# Side-chain changes in a nanobody designed against a DUF982 protein

## The starting interface

The starting design was a 124-residue nanobody (VHH) directed at a DUF982 domain-containing protein from Pseudaminobacter manganicus. All structures, and all gains, losses and neutral outcomes, were computed rather than measured.

Target sequence: MNRLQFFSSVRVSRGSGHPVEDIENVAEALAFLREWPVGRRGPVYRCAFNCCSAAMAMQMTAEEARKSFTGFARITGLLVDSGTPPLPVGREAKPGTLAH

Starting design: EVQLVESGGGLVRAGGSLRLSCAASLRIPSSRGFILGWFRQDPGKEREFVAAILPAVGVTSYPDSVKGRFTISKDNARNAVYLQMNNLKPEDTAVYYCAVTKKASYRAEDYDYWGQGTQVTVSS

The two are predicted to dock like this:
């Protein structure tokens, strides 16, 4: 059992023109937070960092850490909603593309 | 590819202390969630998690069996990680390995690069 894995990834983007990143576990969340600009590390950042650090130390669950990281991503405008992205038009006709 | 070399093992009486070192042949990345772990193994048994550090941020983790007695730390200047082992018990006798992974895990099977190990023997 992987105690630090998120049940579902948190999808984040740094802005238009940047790729979507899937944050799948506590260690990736902490690495992302470490790269966050020092001058923008307010209370919601600190909460996410502290919760993810507690999860690394086995003092909090990965899902509690995921919730705190998601809150950070939402407040800072990074969160990408889980809506279904449009499929690119591919030449291989898959059964799912003909579901109607 | 990372090469890991452990050192600092030896024979010590119960209650004593040892400091293990893990030196890496390449700079361990400070980004992207690499975890360095210490494991130990008795003959015929699976490797047991002992300590971990996330070098990018300095967060550490320990199982209850060593918590309060063992401390993992990082020396960025020497590109090395240390395991300080205090108040050693005969039950701590094992081969100690350092290992690294990009997975968020403390399970030995999730580690991709391992050192060759260093013997620690604690006499009563």
């Amino acid at each position: 059992m992987n105690r630090l894995q998120f049940f579902s990834s948190v999808r984040v983007s740094r802005g238009s023109g940047h790729p979507v990143e899937d944050i799948e576990n506590v260690a990736e969340a902490l690495a992302f937070l470490r790269e966050w600009p020092v001058g923008r590390r307010g209370p919601v950042y600190r909460c996410a960092f502290n919760c993810c650090s507690a999860a690394m130390a086995m003092q909090m669950t990965a899902e509690e850490a995921r919730k705190s990281f998601t809150g950070f991503a939402r407040i800072t405008g990074l969160l990408v909603d889980s809506g279904t992205p449009p499929l690119p038009v591919g030449r291989e006709a898959k059964p799912g593309t003909l579901a109607h | 590819e990372v090469q890991l070399v452990e050192s600092g093992g030896g024979l010590v009486r119960a209650g004593g202390s040892l400091r293990l070192s893990c030196a890496a042949s390449l700079r361990i990345p400070s980004s992207r969630g690499f975890i360095l772990g210490w494991f130990r193994q008795d003959p015929g048994k699976e490797r047991e998690f002992v300590a971990a550090i996330l070098p990018a941020v300095g967060v550490t983790s320990y199982p209850d069996s060593v918590k309060g007695r063992f401390t993992i730390s990082k020396d960025n200047a020497r590109n090395a990680v240390y395991l300080q082992m205090n108040n050693l018990k005969p039950e701590d006798t094992a081969v100690y390995y350092c290992a690294v992974t990009k997975k968020a895990s403390y399970r030995a099977e999730d580690y991709d690069y391992w050192g060759q190990g260093t013997q620690v023997t604690v006499s009563s």

Residues are numbered sequentially along each chain, without an antibody numbering scheme.

The binder's CDR2 lay across a largely hydrophobic, helical surface. Its Leu54, Val57 and Val59 together covered target Ala27, Leu30, Arg34, Phe49, Ser53 and Met56, while its Ser61 and the backbone of its Ala56 supplied hydrogen bonds. In CDR3, Ala104 and Tyr106 met the target's loop residues Leu4, Asn25 and Met58. Arg32 in CDR1 formed a salt bridge with target Glu21.

## The helical surface and neighbouring loops

Trial 1 made the CDR3 change Y106N, and much of the predicted affinity was lost. Tyr106 had packed against target Leu4 and Met58 and hydrogen-bonded to the Met56 backbone. The variant could not be placed reliably, probably because a short, polar asparagine cannot cover these nonpolar residues.

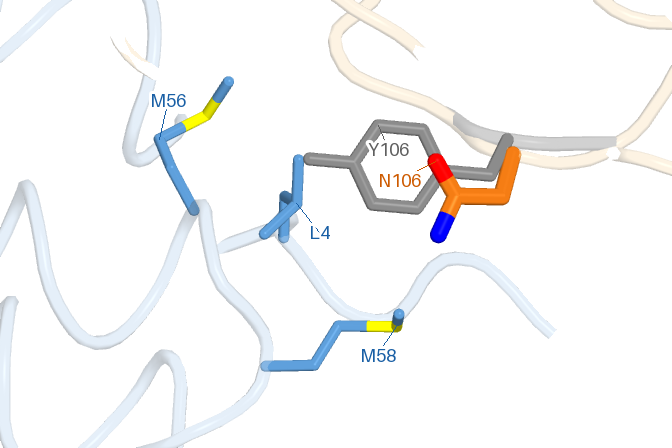
Y106N laid onto the earlier design's pose near target Leu4, Met56 and Met58, with the old side chain gray, the new one orange and target residues blue. Each close-up shows one of several predicted models, with close polar atoms joined by dashes; the text follows the consensus of the predictions, so the two can differ.

Trial 2 combined V57A and S61L in CDR2, and modelled engagement waned sharply, leaving no dependable pose. Val57 had rested on target Leu30, Arg34 and Phe49, and Ser61 had bonded to the target's Met56 backbone. Alanine offers less packing surface and leucine lacks a hydroxyl, so either change could have been responsible.

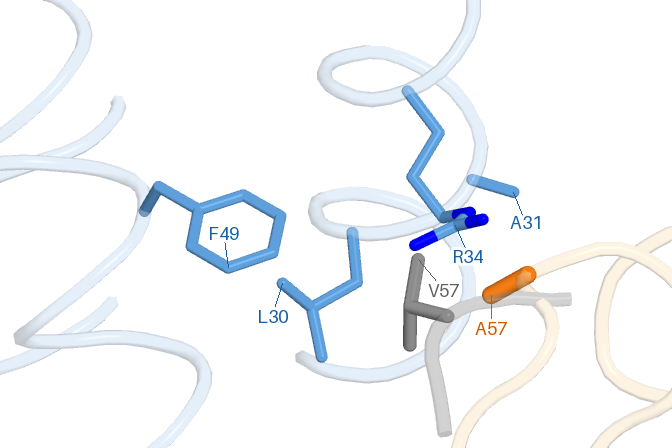
V57A near target Leu30, Ala31, Arg34 and Phe49.

Trial 3 paired V57Y with Y106S, and predicted binding moved steeply downward. The variant's position on the target was uncertain. Tyrosine may have been too large for the valine's site by target Leu30 and Phe49, while serine removed the ring that had covered target Leu4 and Met58.

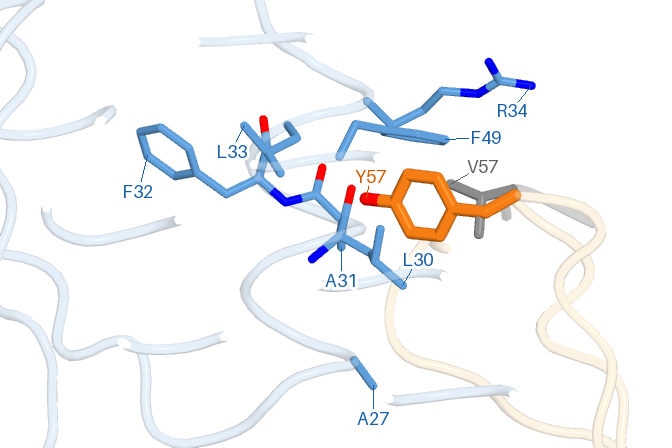
V57Y laid onto the earlier design's pose near target Leu30, Ala31, Arg34 and Phe49.

After L54F and S61I in trial 4, the modelled interface was plausibly far less stable, and no clear pose emerged. Leu54 had fitted against target Ala27, Leu30 and Met56, where a rigid ring may be hard to accommodate. Isoleucine at 61, like leucine before it, could not supply the serine's hydrogen bond.

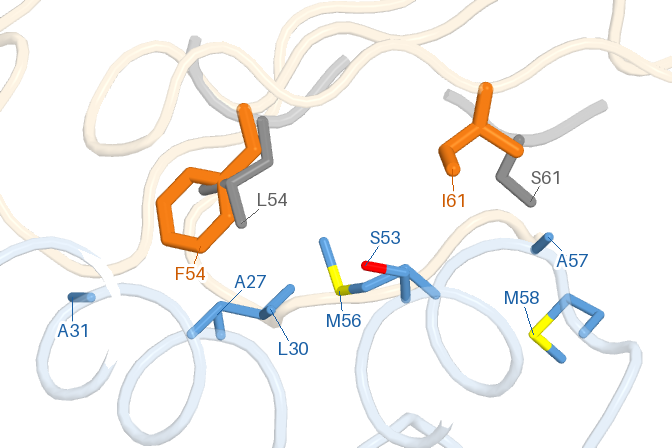
L54F and S61I near target Ala27, Leu30, Ser53 and Met56.

Trial 5 introduced T60S in CDR2 and S105G in CDR3, and predicted affinity was lost. Thr60 had only grazed target Ala57, and Ser105 had only grazed target Asn2 and Leu4. Such marginal contacts did not explain the decline or the absence of a reliable pose.

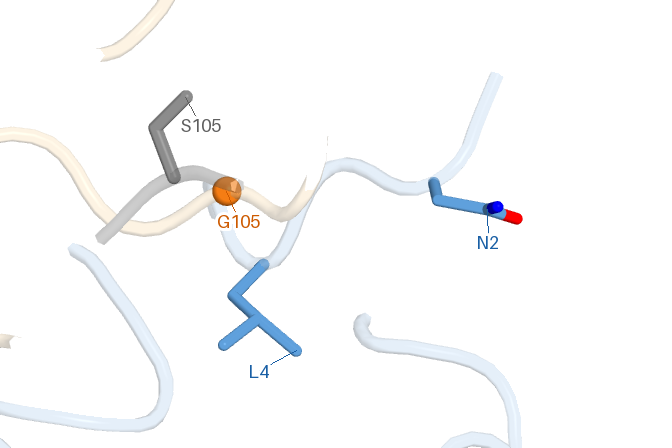
S105G near target Asn2 and Leu4.

In trial 6, predicted engagement by the P55V variant intensified. Neither side chain at this CDR2 position held a steady target contact, and the salt bridge from binder Arg32 to target Glu21 disappeared, so contacts did not account for the gain. Removing proline's backbone constraint may have let the loop settle more favorably. This variant became the working design.

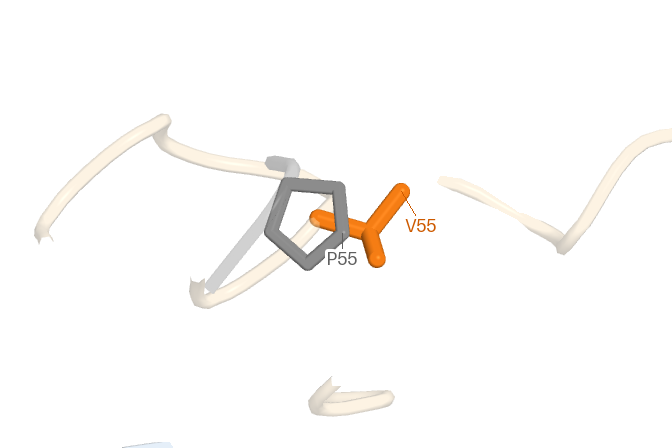
P55V, with no target residue close enough to be drawn.

## CDR3 and the edges of the site

Trial 7 applied Y106N to the new working design, and predicted binding turned sharply downward. Tyr106 had still been packing on target Leu4 and Met58 and bonding to the Met56 backbone. The variant again lacked a trustworthy pose, suggesting that the need for a substantial nonpolar side chain held in both backgrounds.

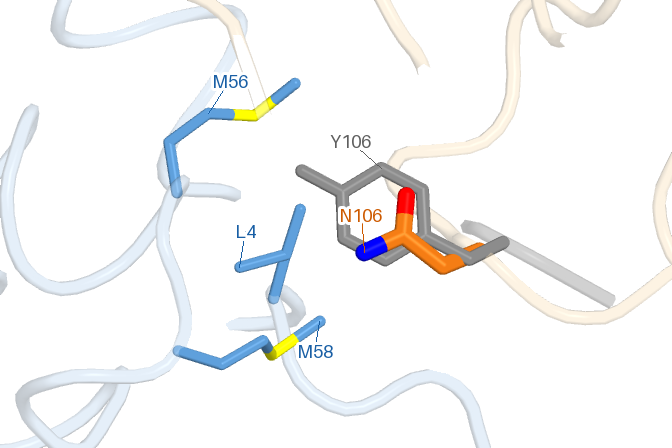
Y106N near target Leu4, Met56 and Met58.

With L54D and A104T in trial 8, the modelled interface was plausibly much less stable, and the binder could not be positioned with confidence. Aspartate put a charge where leucine had met target Ala27 and Leu30, a costly place to bury one. Threonine added a branch where Ala104 had sat against target Leu4 and Asn25, its backbone bonded to Asn2. Their effects were not separated.

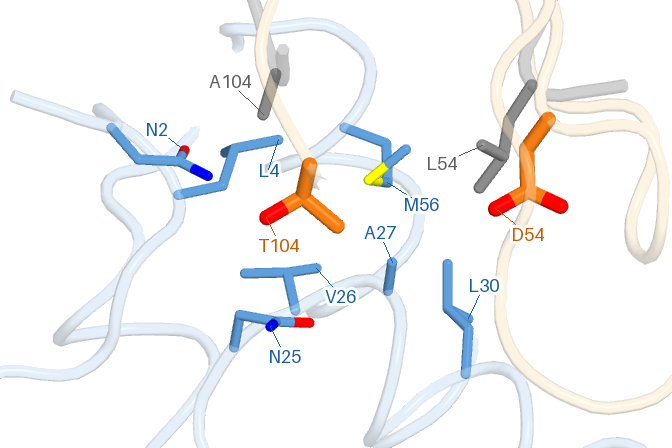
A104T and L54D near target Asn2, Leu4, Asn25, Ala27 and Leu30.

Trial 9 made A104P and Y106M in CDR3, and predicted affinity fell. Pro104 kept the packing on target Leu4 and Asn25 but lost the backbone hydrogen bond to Asn2, perhaps because proline has no amide hydrogen. Met106 packed only on target Met56, giving up the tyrosine's hydrogen bond and its contacts with Leu4 and Met58. Either loss could have mattered.

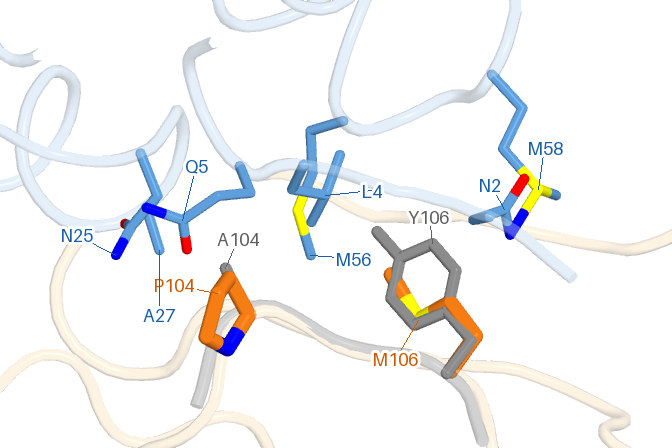
A104P and Y106M near target Asn2, Leu4, Asn25, Met56 and Met58.

Trial 10 combined S30T in CDR1 with T60H in CDR2, and modelled engagement persisted essentially unchanged. Thr30 brushed target Ala31 and Arg34, where serine had held no steady contact, and His60 skimmed target Ala57 as threonine had. Binder Ala56 gained packing on target Ala31, while binder Val59 lost it on target Leu30. Both changed positions appeared peripheral, and neither change was kept.

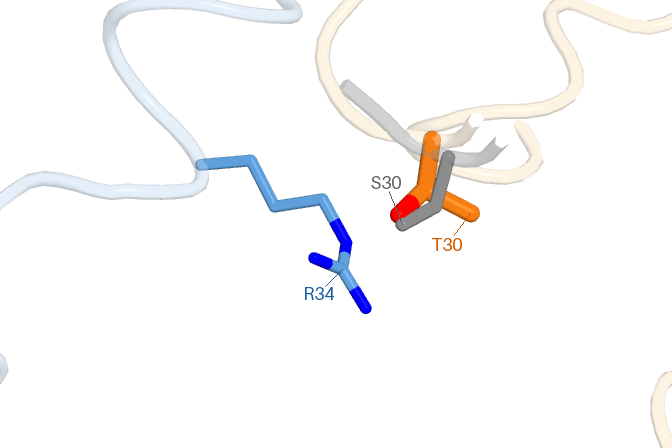
S30T near target Arg34.

Trial 11 paired S30G with Y106L, and predicted binding moved upward. Position 30 made no steady contact before or after. Leu106 retained packing on target Met58 without the tyrosine's Leu4 contact or hydrogen bond, suggesting that neither ring nor hydroxyl was essential. Binder Arg32 regained its salt bridge to target Glu21 and packed on Ala31, although it also approached the like-charged Arg14. Glycine may have helped CDR1 shift, but neither change was tested alone. Both entered the working design.

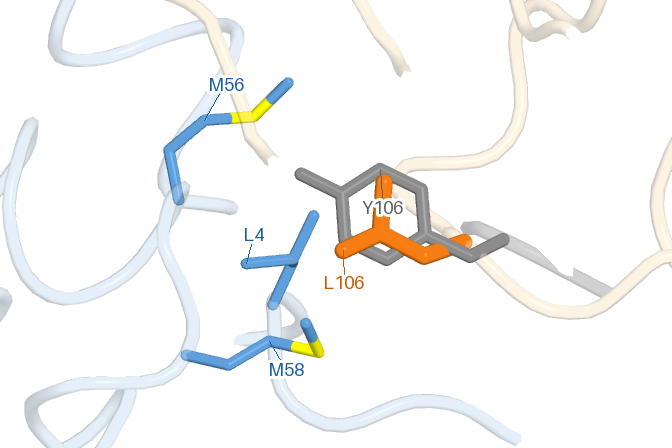
Y106L near target Leu4, Met56 and Met58.

## Contacts across the three CDRs

After V59I in CDR2 and R107S in CDR3 in trial 12, the modelled interface was plausibly far less stable. Ile59 met the same target residues as valine: Leu30, Phe49, Ser53 and Met56. Arg107 had packed on target Met1 and bonded to its backbone, whereas the short serine merely brushed Asn2. Binder Ala104 also lost its backbone bond to target Asn2. The lost contacts pointed toward R107S, although crowding by isoleucine could not be excluded.

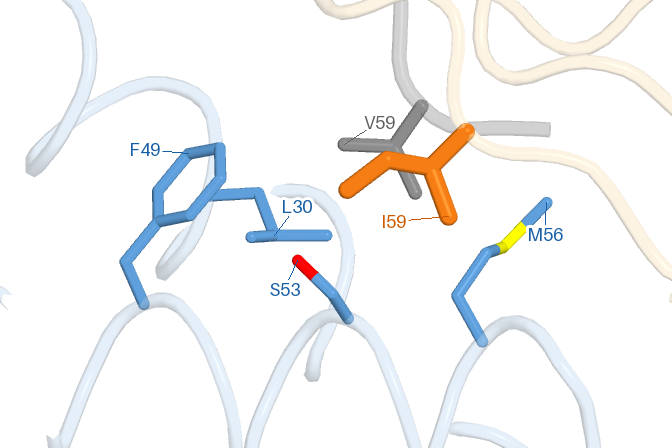
V59I near target Leu30, Phe49, Ser53 and Met56.

Trial 13 introduced L54I in CDR2 and K103R in CDR3, and predicted affinity was gained. Ile54 packed on target Ala27 and Met56, where leucine had met Ala27 and Leu30. Arg103 held no steady contact, giving up the lysine's faint touch on target Asn2. Binder Ile35 and Leu106 gained packing on target Ala27 and Met56, respectively. A better aliphatic fit was a plausible explanation, though not an isolated one, and both changes were carried forward.

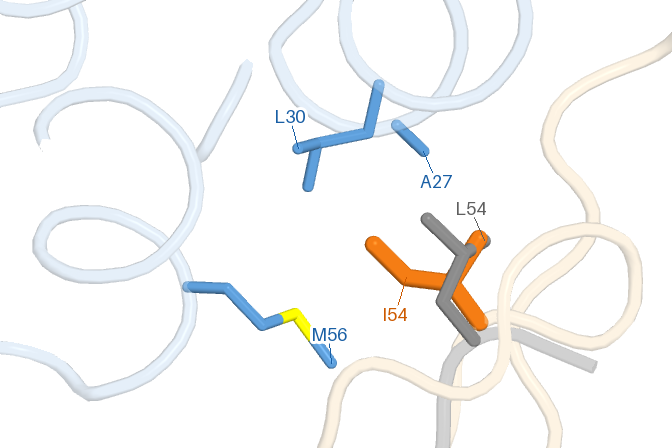
L54I near target Ala27, Leu30 and Met56.

In trial 14, predicted engagement by the R32K and A104Y variant waned greatly, and its pose was unresolved. Arg32 in CDR1 had by then been only grazing target Glu28, and lysine preserved its charge. Ala104 had packed on target Leu4 and Asn25, with a backbone-to-backbone hydrogen bond to Leu4. A bulky tyrosine in that close approach was the likelier, though unproven, cause.

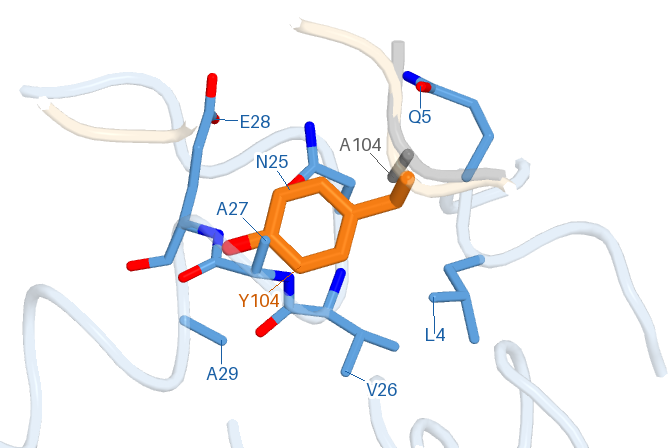
A104Y laid onto the earlier design's pose near target Leu4, Asn25, Val26 and Ala27.

Trial 15 combined S31Y in CDR1 with S105G in CDR3, and predicted binding took an upward direction. Ser31 had made no steady contact, but the longer tyrosine packed against target Glu28 and hydrogen-bonded to it. Gly105 stayed in light contact with target Asn2 and Leu4, as serine had. The new contacts pointed to Tyr31, especially since S105G had also appeared in the unfavorable pair of trial 5, but credit could not be assigned firmly. Both changes joined the working design.

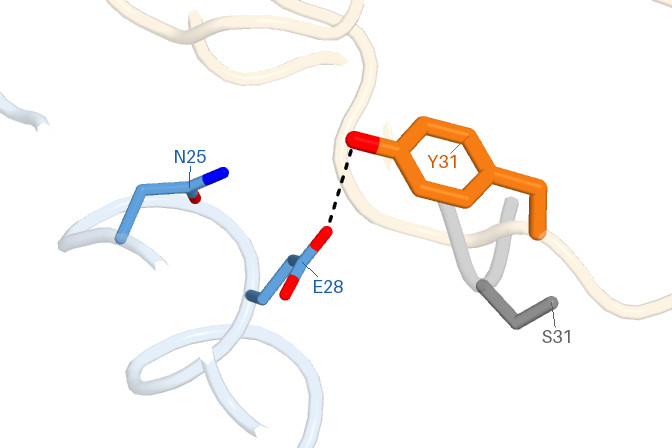
S31Y near target Asn25 and Glu28.

After A104N in trial 16, the modelled interface was plausibly less stable. Asn104 kept the alanine's packing on target Leu4 and Asn25, reached Ala27, and added a hydrogen bond to Asn25 and backbone bonds to Asn2 and Leu4. Binder Arg103 also gained a backbone bond to target Asn2. These additions did not explain the decline; crowding or the cost of burying an amide may have outweighed them. The change was not kept.

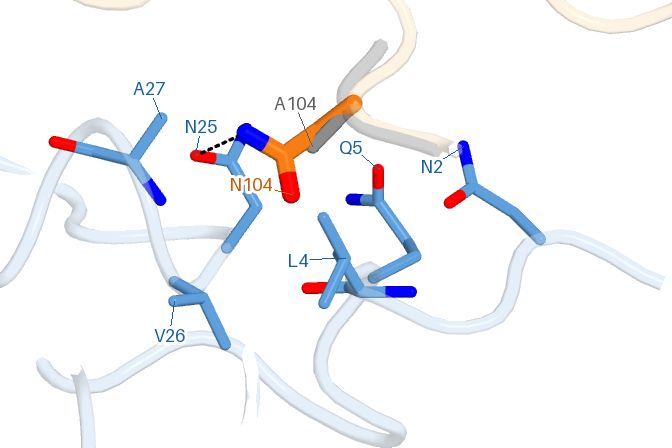
A104N near target Asn2, Leu4, Asn25 and Ala27.

## The resulting interface

The best design was that of trial 15, carrying S30G, S31Y, L54I, P55V, K103R, S105G and Y106L. It had a confidently modelled interface and was predicted to bind far better than the starting design.

Final design: EVQLVESGGGLVRAGGSLRLSCAASLRIPGYRGFILGWFRQDPGKEREFVAAIIVAVGVTSYPDSVKGRFTISKDNARNAVYLQMNNLKPEDTAVYYCAVTKRAGLRAEDYDYWGQGTQVTVSS

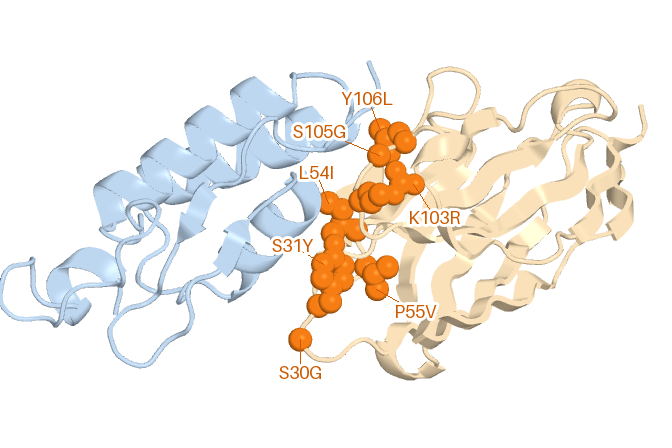
The final complex, with the target pale blue, the binder pale orange and side chains that differ from the start shown as orange spheres.

The predictions favored a core of medium-sized aliphatic side chains. Binder Ile35, Ile54, Val57 and Val59 covered the helical surface around target Ala27, Leu30, Phe49 and Met56, and Leu106 covered target Leu4, Met56 and Met58. Alanine was preferred at binder position 104, against target Leu4 and Asn25, where every replacement tried, alone or paired, fared worse.

Around this core, the favored design placed polar groups within reach of partners. Binder Ser61 bonded to the target's Met56 backbone, Tyr31 bonded to target Glu28, and Arg32 formed salt bridges with target Glu21 and Glu35, although its contacts varied between designs. Valine was favored over proline at binder position 55 despite making no steady contact.

The predictions argued most directly against asparagine at binder positions 104 and 106. Paired changes also gave reason to avoid charge or an aromatic ring at 54, a much smaller or larger residue at 57, a hydrophobic replacement for Ser61, and shortening Arg107. Additional hydrogen bonds did not by themselves ensure better predicted binding.